User: The target is a DUF3467 domain-containing protein from Flavobacteriales.

Target sequence: MSSKKESLSQKKINIEVKEDVASGVYSNLVIVNHSPTEFVCDFVTMMPGFSKAKVVSRIILSPQHAKKLMNVLAQNVGSFEKQNGAIKMVDVPKIPMDFGGPKAQA

Starting minibinder: SWHTSVALFPENVEQLKRLVRAFGEVVASLIEEGELTDYDVRVIKLILDEMQRIVDNNGWGEDGEELRRDIAEIRRALAAAQ

Backbone model:
Amino acid sequence: MSSKKESLSQKKINIEVKEDVASGVYSNLVIVNHSPTEFVCDFVTMMPGFSKAKVVSRIILSPQHAKKLMNVLAQNVGSFEKQNGAIKMVDVPKIPMDFGGPKAQA
Amino acid sequence: SWHTSVALFPENVEQLKRLVRAFGEVVASLIEEGELTDYDVRVIKLILDEMQRIVDNNGWGEDGEELRRDIAEIRRALAAAQ
């Protein structure tokens, strides 16, 4: 939560977040489609009692931008886990992943 | 050609139960409204597979068995509609 606003108060970055974007949107499903030229990420919301799934946000990325986003998220998750401990996941893959180290696997 | 993948965001068994119930309603509505597109069927199958994988990885006892039955019911409805 803490911020470096004191160090940034002398230099303003002109980024506007419109009201309809500022509160964010809930999503419980993402559908990722890609072709050789683009990635389309549809963030979807499904709720009991509503018979329609709603795409609440569609983000279109080039393959290069999709890869950069993946890396930035990984770095941020890594920092989070260093400070807060491992994130518990309910969707852990059934087959254990080979860890990337030099022959550290059994 | 296009490649599709999906991710669900349940944090626990209760959230997955709500997702499966909501998804069952969506699938039933699509079936009632008319012909499913090839894309609809593909995405539905991917979502069902992911729900199944999450249950399989966690077990969750009786809740897990209920989820498996609910997922199977949606699969049967989809198969009957094709």
């Amino acid at each position: 939560m803490s911020s470096k606003k004191e160090s940034l108060s002398q230099k303003k970055i002109n980024i506007e977040v419109k009201e309809d974007v500022a509160s964010g949107v809930y999503s419980n499903l993402v559908i990722v489609n890609h072709s050789p030229t683009e990635f389309v990420c549809d963030f979807v919301t499904m709720m009991p009692g509503f018979s329609k799934a709603k795409v609440v946000s569609r983000i279109i990325l080039s393959p290069q931008h999709a890869k950069k986003l993946m890396n930035v998220l990984a770095q941020n998750v890594g920092s989070f886990e260093k400070q807060n401990g491992a994130i518990k996941m309910v969707d852990v893959p059934k087959i254990p992943m080979d860890f990337g180290g030099p022959k550290a696997q059994a | 050609s296009w490649h599709t993948s999906v991710a669900l965001f349940p944090e626990n068994v209760e959230q997955l139960k709500r997702l499966v119930r909501a998804f069952g309603e969506v699938v039933a509505s699509l079936i009632e409204e008319g012909e499913l597109t090839d894309y609809d069927v593909r995405v539905i199958k991917l979502i069902l597979d992911e729900m199944q994988r999450i249950v399989d990885n966690n077990g969750w006892g009786e809740d897990g068995e209920e989820l498996r039955r609910d997922i199977a019911e949606i699969r049967r409805a989809l198969a009957a509609a094709q």

Expert: All structures and binding outcomes here come from computation, with nothing measured.

User: What do H3Q, R21E and V26I do to the binder?

Expert: Predicted binding is essentially unchanged, so the start remains the running best. Q3 keeps the backbone hydrogen bond to target H34, which needs no particular side chain. E21 rests on target P48, and I26 adds target M46 to the contacts with S51, K52 and A53, without a net gain.

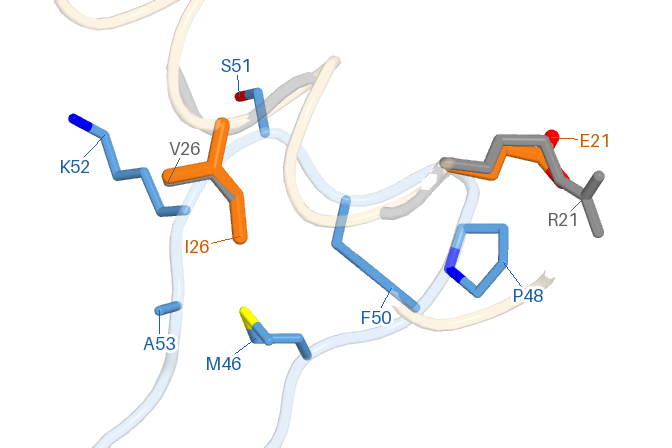
V26I and R21E near target M46, P48 and S51 to A53, with old side chains gray, new ones orange and target residues blue. Dashes in these pictures mark polar contacts in a single prediction; the text counts only contacts that most of the models share.

User: What about T4I, L8I and S29D?

Expert: This mutant is predicted to weaken binding. Isoleucine lacks threonine's hydroxyl, and strand position 4 loses its hydrogen bond to target N33. I8 still meets target L29, but binder L19 leaves target N28. These losses may outweigh D29's new salt bridge to target K52.

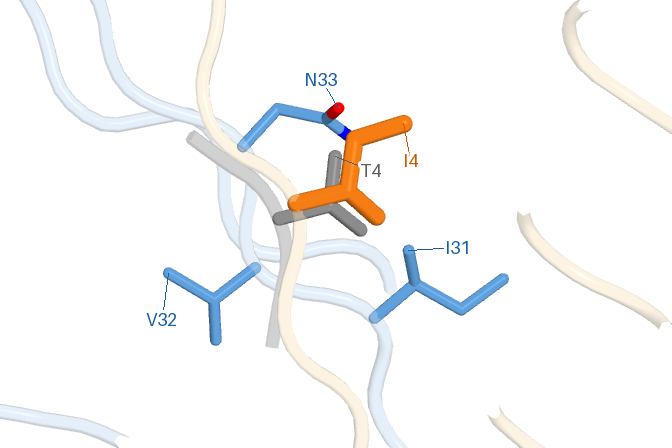
T4I beside target I31, V32 and N33.

User: And L19I, V26L and S29T, in the first helix?

Expert: They are predicted to destabilize the complex. I19 loses target N28, L26 only grazes target S51 to A53, and T29 has no lasting contact. Binder A22 and E25 also lose contacts along the target's M46 to G49 loop, suggesting a poorer fit for the helix, although binder Q15 gains a hydrogen bond to target Y26.

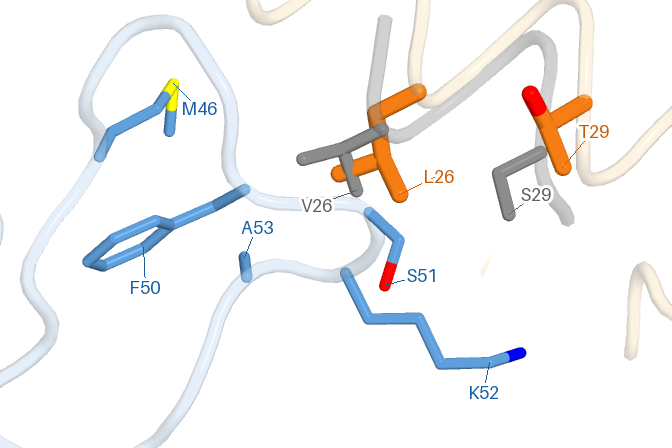
V26L and S29T near target M46 and F50 to A53.

User: How do L19V, A22T and E25G fare?

Expert: Weaker binding is predicted. V19 misses target N28, T22 keeps only M47 of the target's M46 to P48 stretch, and G25 loses the hydrogen bond to target G49's backbone. The salt bridge from binder E33 to target K52 also goes. Glycine may additionally loosen the helix.

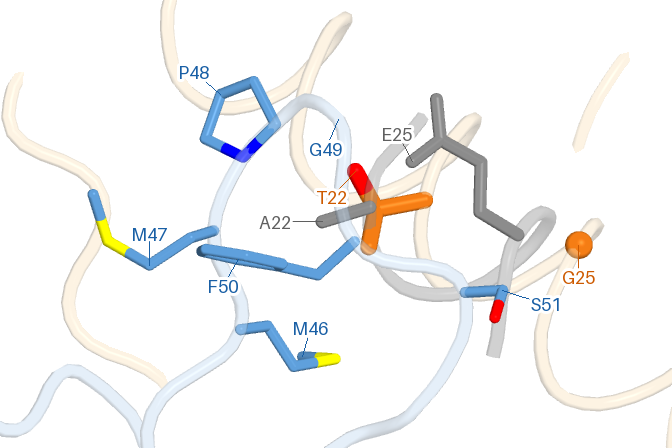
A22T and E25G along target M46 to S51.

User: What happens with A7S, F9L and R42D?

Expert: The complex is predicted to be greatly destabilized, and no reliable pose emerges. In the running best, A7 and F9 make backbone hydrogen bonds to target V30 and N28, F9 also lies against both, and R42 skims target N33. Losing the aromatic ring is one plausible cause.

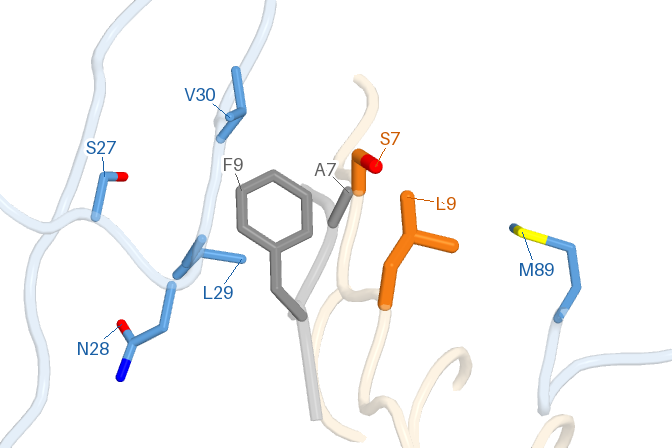
F9L and A7S near target S27 to V30.

User: What if F9L comes with V6D and V26A?

Expert: Predicted binding again weakens sharply, with no dependable pose. V6D puts a charge where valine meets the hydrophobic target I31, and V26A shortens a side chain resting on target S51 to A53. F9L is common to both mutants, but neither isolates it.

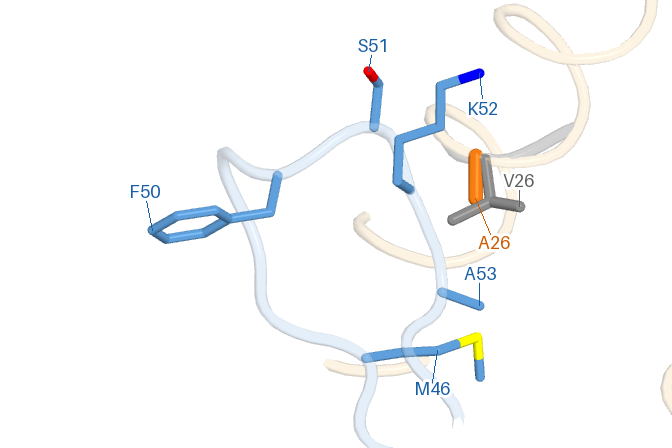
V26A near target M46 and F50 to A53, with the mutant laid onto the earlier pose.

User: What do R21L and F23L give?

Expert: The pair is predicted to strengthen binding and becomes the running best. R21 only brushes target P48, whereas L21 settles against it, and L23 keeps phenylalanine's contact with target M46. Leucine suits both a helix and a proline's nonpolar ring, though either replacement could be responsible.

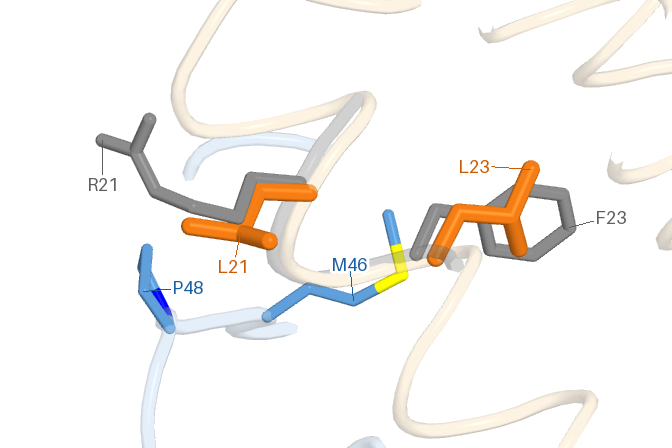
F23L and R21L beside target M46 and P48.

User: From there, what about A7P and E11L?

Expert: They are predicted to destabilize the complex severely, leaving no trustworthy pose. Proline lacks a backbone NH, so it probably disrupts the strand pairing between position 7 and target V30. E11 has only a glancing contact with target V90 to lose.

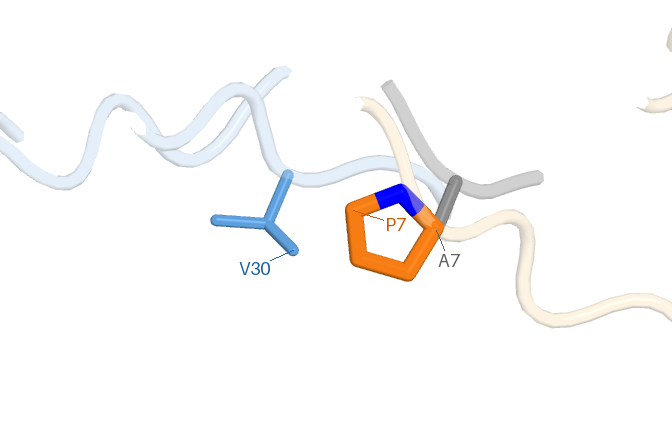
A7P beside target V30.

User: And L8W, E11N and L23F?

Expert: Much weaker binding is predicted, and the binder cannot be placed with confidence. L23F restores the starting residue at target M46, and position 11 is marginal beside target V90. That casts suspicion on tryptophan, which may be too bulky where L8 meets target L29.

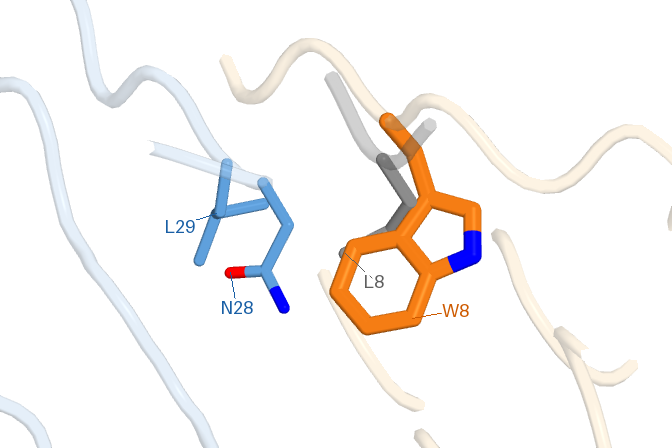
L8W near target N28 and L29.

User: How about E50Q and N57D, in the second helix?

Expert: They leave predicted binding about level, and the running best stands. Q50 removes a negative charge near target D91, while D57 introduces one, lightly touching target D91 and V92. The effects may cancel, or both may be small.

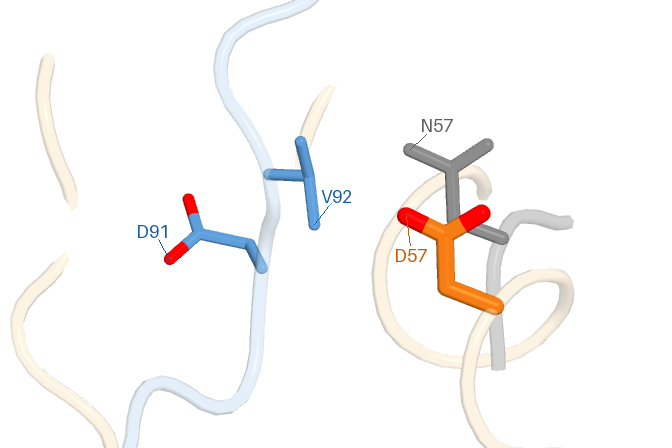
N57D near target D91 and V92.

User: What comes of W2N, R18Q and A22V?

Expert: This mutant is predicted to weaken binding greatly. W2 spreads over target N33, H34, S35, E38 and V40, while the small N2 merely skims H34 and S35. V22 keeps alanine's partners, but Q18 and binder L21 both lose target P48. The damage may come from either patch or both.

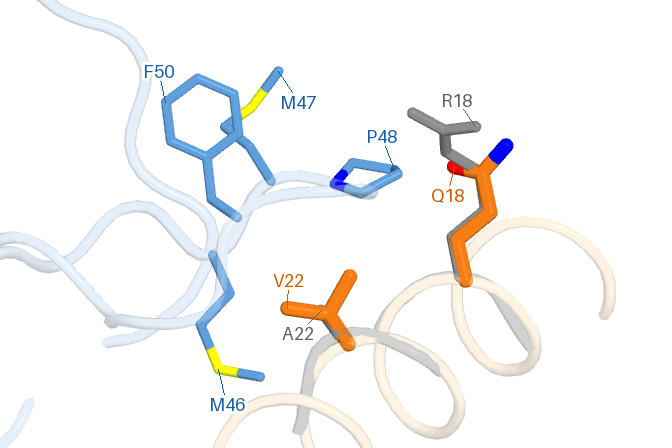
A22V and R18Q near target M46, M47, P48 and F50.

User: What about P10A, E11D and D40L?

Expert: These are predicted to stabilize the complex, and the mutant becomes the running best. Their own contacts do not explain it: positions 10 and 11 still just graze target V90, and 40 has no lasting partner. Elsewhere, binder F9 trades target L29 for F43, binder L19 rests on target M46, and binder E35 gains a salt bridge to target K52. The benefit may be indirect.

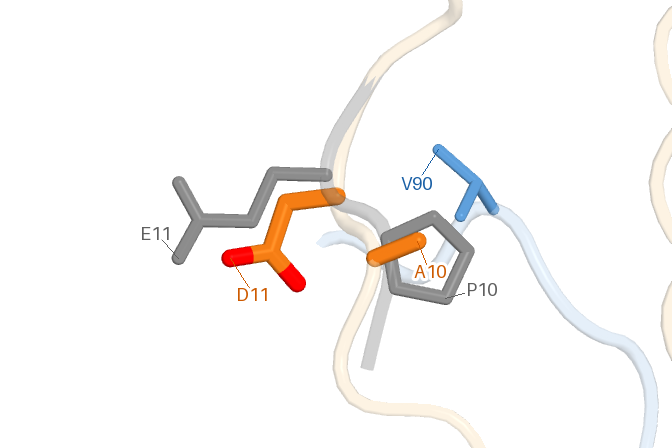
P10A and E11D near target V90.

User: And L8R with R53K?

Expert: A large drop in binding is predicted. R53 hydrogen-bonds to target V92's backbone, and the shorter lysine finds no stable contact. R8 brings a charge near the nonpolar target L29 and V90, while binder F9 slips from target F43 back to L29. Either replacement could contribute.

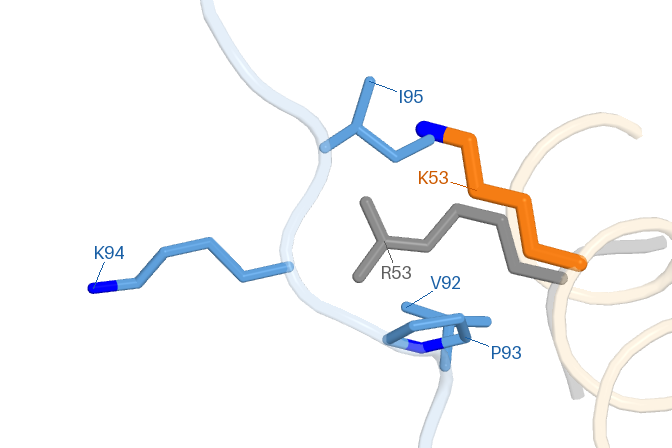
R53K near target V92 to I95.

User: What do A10P, E33M and I54Y do?

Expert: They are predicted to destabilize the complex. Uncharged M33 gives up the salt bridge to target K52. With proline back at 10, binder F9 loses target F43 and binder L19 loses target M46, hinting that this loop position influences the fit. Y54 adds target V90 to its D91 contact, apparently without compensating.

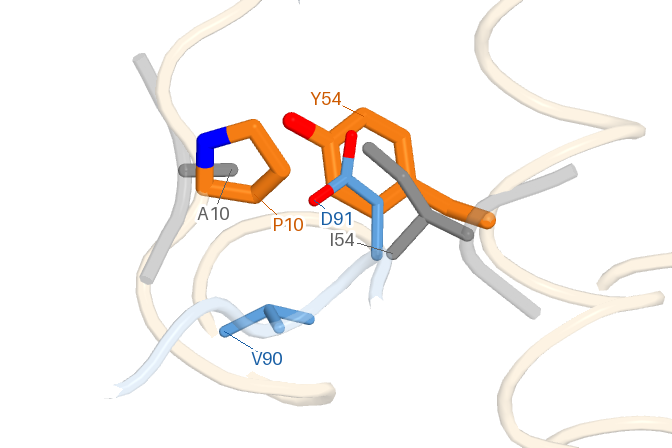
I54Y and A10P near target V90 and D91.

User: How do W2L, S5Y and E25L compare?

Expert: Binding is predicted to weaken. L2 holds none of tryptophan's contacts, so hydrophobicity alone seems insufficient there. Y5 preserves the backbone hydrogen bond to target V32. L25 stays on target P48 but cannot hydrogen-bond to the G49 backbone as glutamate does.

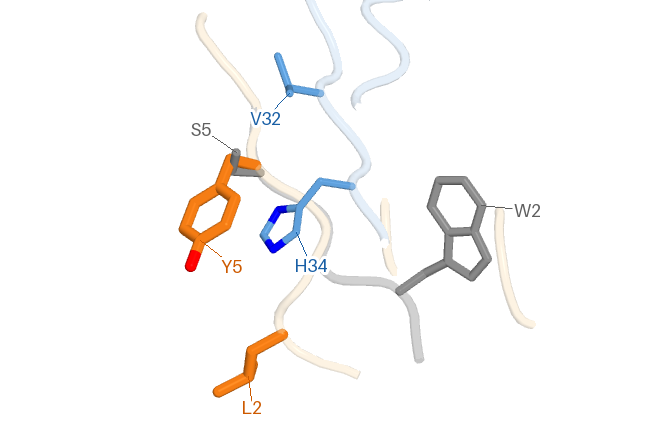
W2L and S5Y near target V32 and H34, with the old binder laid onto the new pose.

User: What about S1N, L19F and Y39W?

Expert: A less stable complex is predicted. Position 1 stays peripheral, beside target H34 to P36. W39 loses tyrosine's hydrogen bond to target N33. F19 adds target L29 to its contacts, but binder F9 loses target F43, perhaps through crowding.

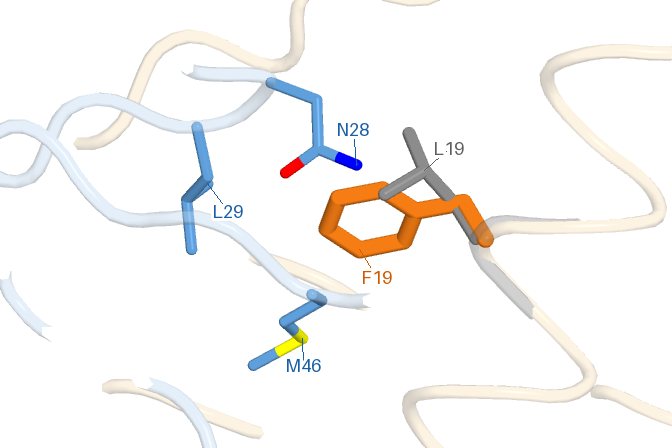
L19F among target N28, L29 and M46.

User: And F9I, R18K and Y39F?

Expert: Together they are predicted to weaken binding substantially. I9 keeps its backbone bond to target N28 but no longer reaches V30 or F43. F39 lacks the hydroxyl for bonding to target N33. K18 stays on target P48, though binder E25 leaves it. Both the ring at 9 and the hydroxyl at 39 may matter.

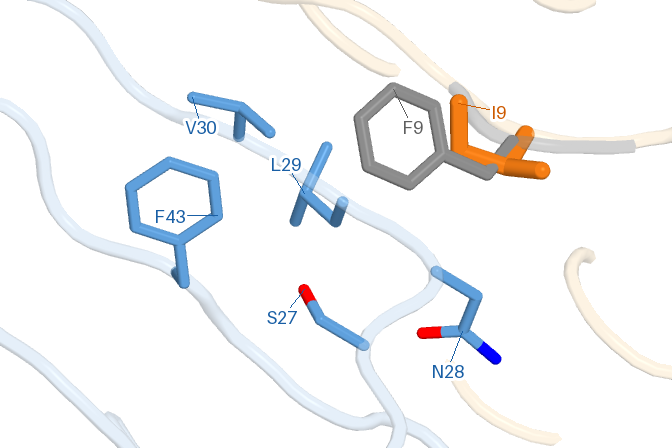
F9I near target S27 to V30 and F43.

User: What happens with F9Y and W60Y?

Expert: The mutant is predicted to destabilize the complex. Y9 keeps target N28 and V30 but exchanges F43 for S27, suggesting that its hydroxyl fits the nonpolar spot poorly. Position 60 only brushes target V90 with either residue.

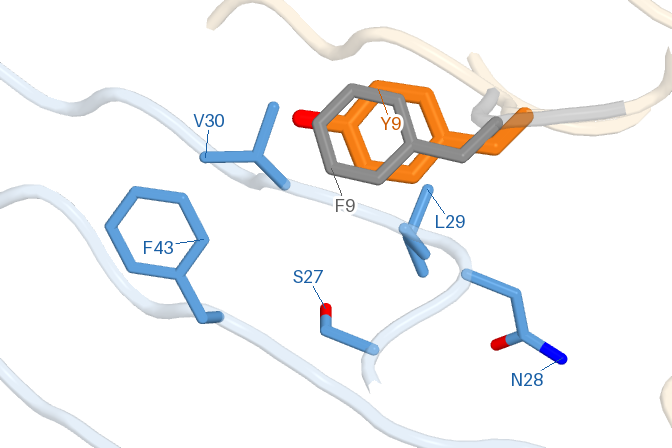
F9Y near target S27 to V30 and F43.

User: What about L19Y and V43K?

Expert: Predicted binding weakens. Y19 gains a hydrogen bond to target Y26 but loses target M46, and K43 sets a charged side chain against the hydrophobic target I31. Binder F9 also loses target F43, and binder Y39 its bond to target N33.

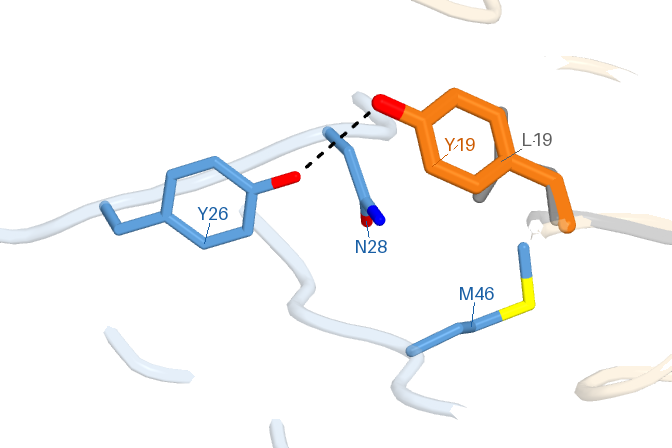
L19Y near target Y26, N28 and M46.

User: Which design is best overall?

Expert: The one carrying R21L, F23L, P10A, E11D and D40L, which is predicted to bind far more strongly than the start.

Its sequence: SWHTSVALFADNVEQLKRLVLALGEVVASLIEEGELTDYLVRVIKLILDEMQRIVDNNGWGEDGEELRRDIAEIRRALAAAQ

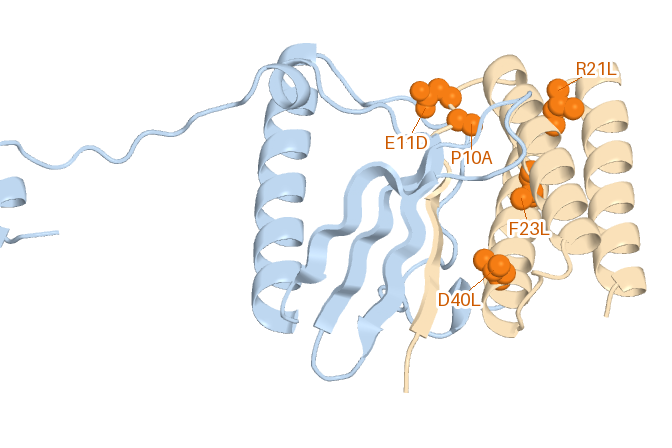
The final complex, with the target pale blue, the binder pale orange and side chains that differ from the start as orange spheres.

User: What does this target want from a binder?

Expert: The predictions favor a strand pairing with target N28 to H34 through the backbone of binder positions 3, 5, 7 and 9. Around it, they favor tryptophan at 2, phenylalanine at 9 reaching target V30 and F43, and hydroxyl-bearing T4 and Y39 at target N33. Nonpolar V6, V43 and I47 cover target I31 and L29.

Along the target's M46 to A53 stretch, they favor leucine at 19, 21 and 23, alanine at 22 and valine or isoleucine at 26. Glutamates at 25, 33 and 35 engage the target's G49 backbone and K52, while R53 and N58 bond to its backbone at V92 and V90. A10, D11 and L40 seem to help indirectly.

They argue against proline in the strand, bulk or charge at 8, charges facing target I31, and replacing W2, F9 or L19. Since every mutant combines replacements, these preferences for single positions remain inferences.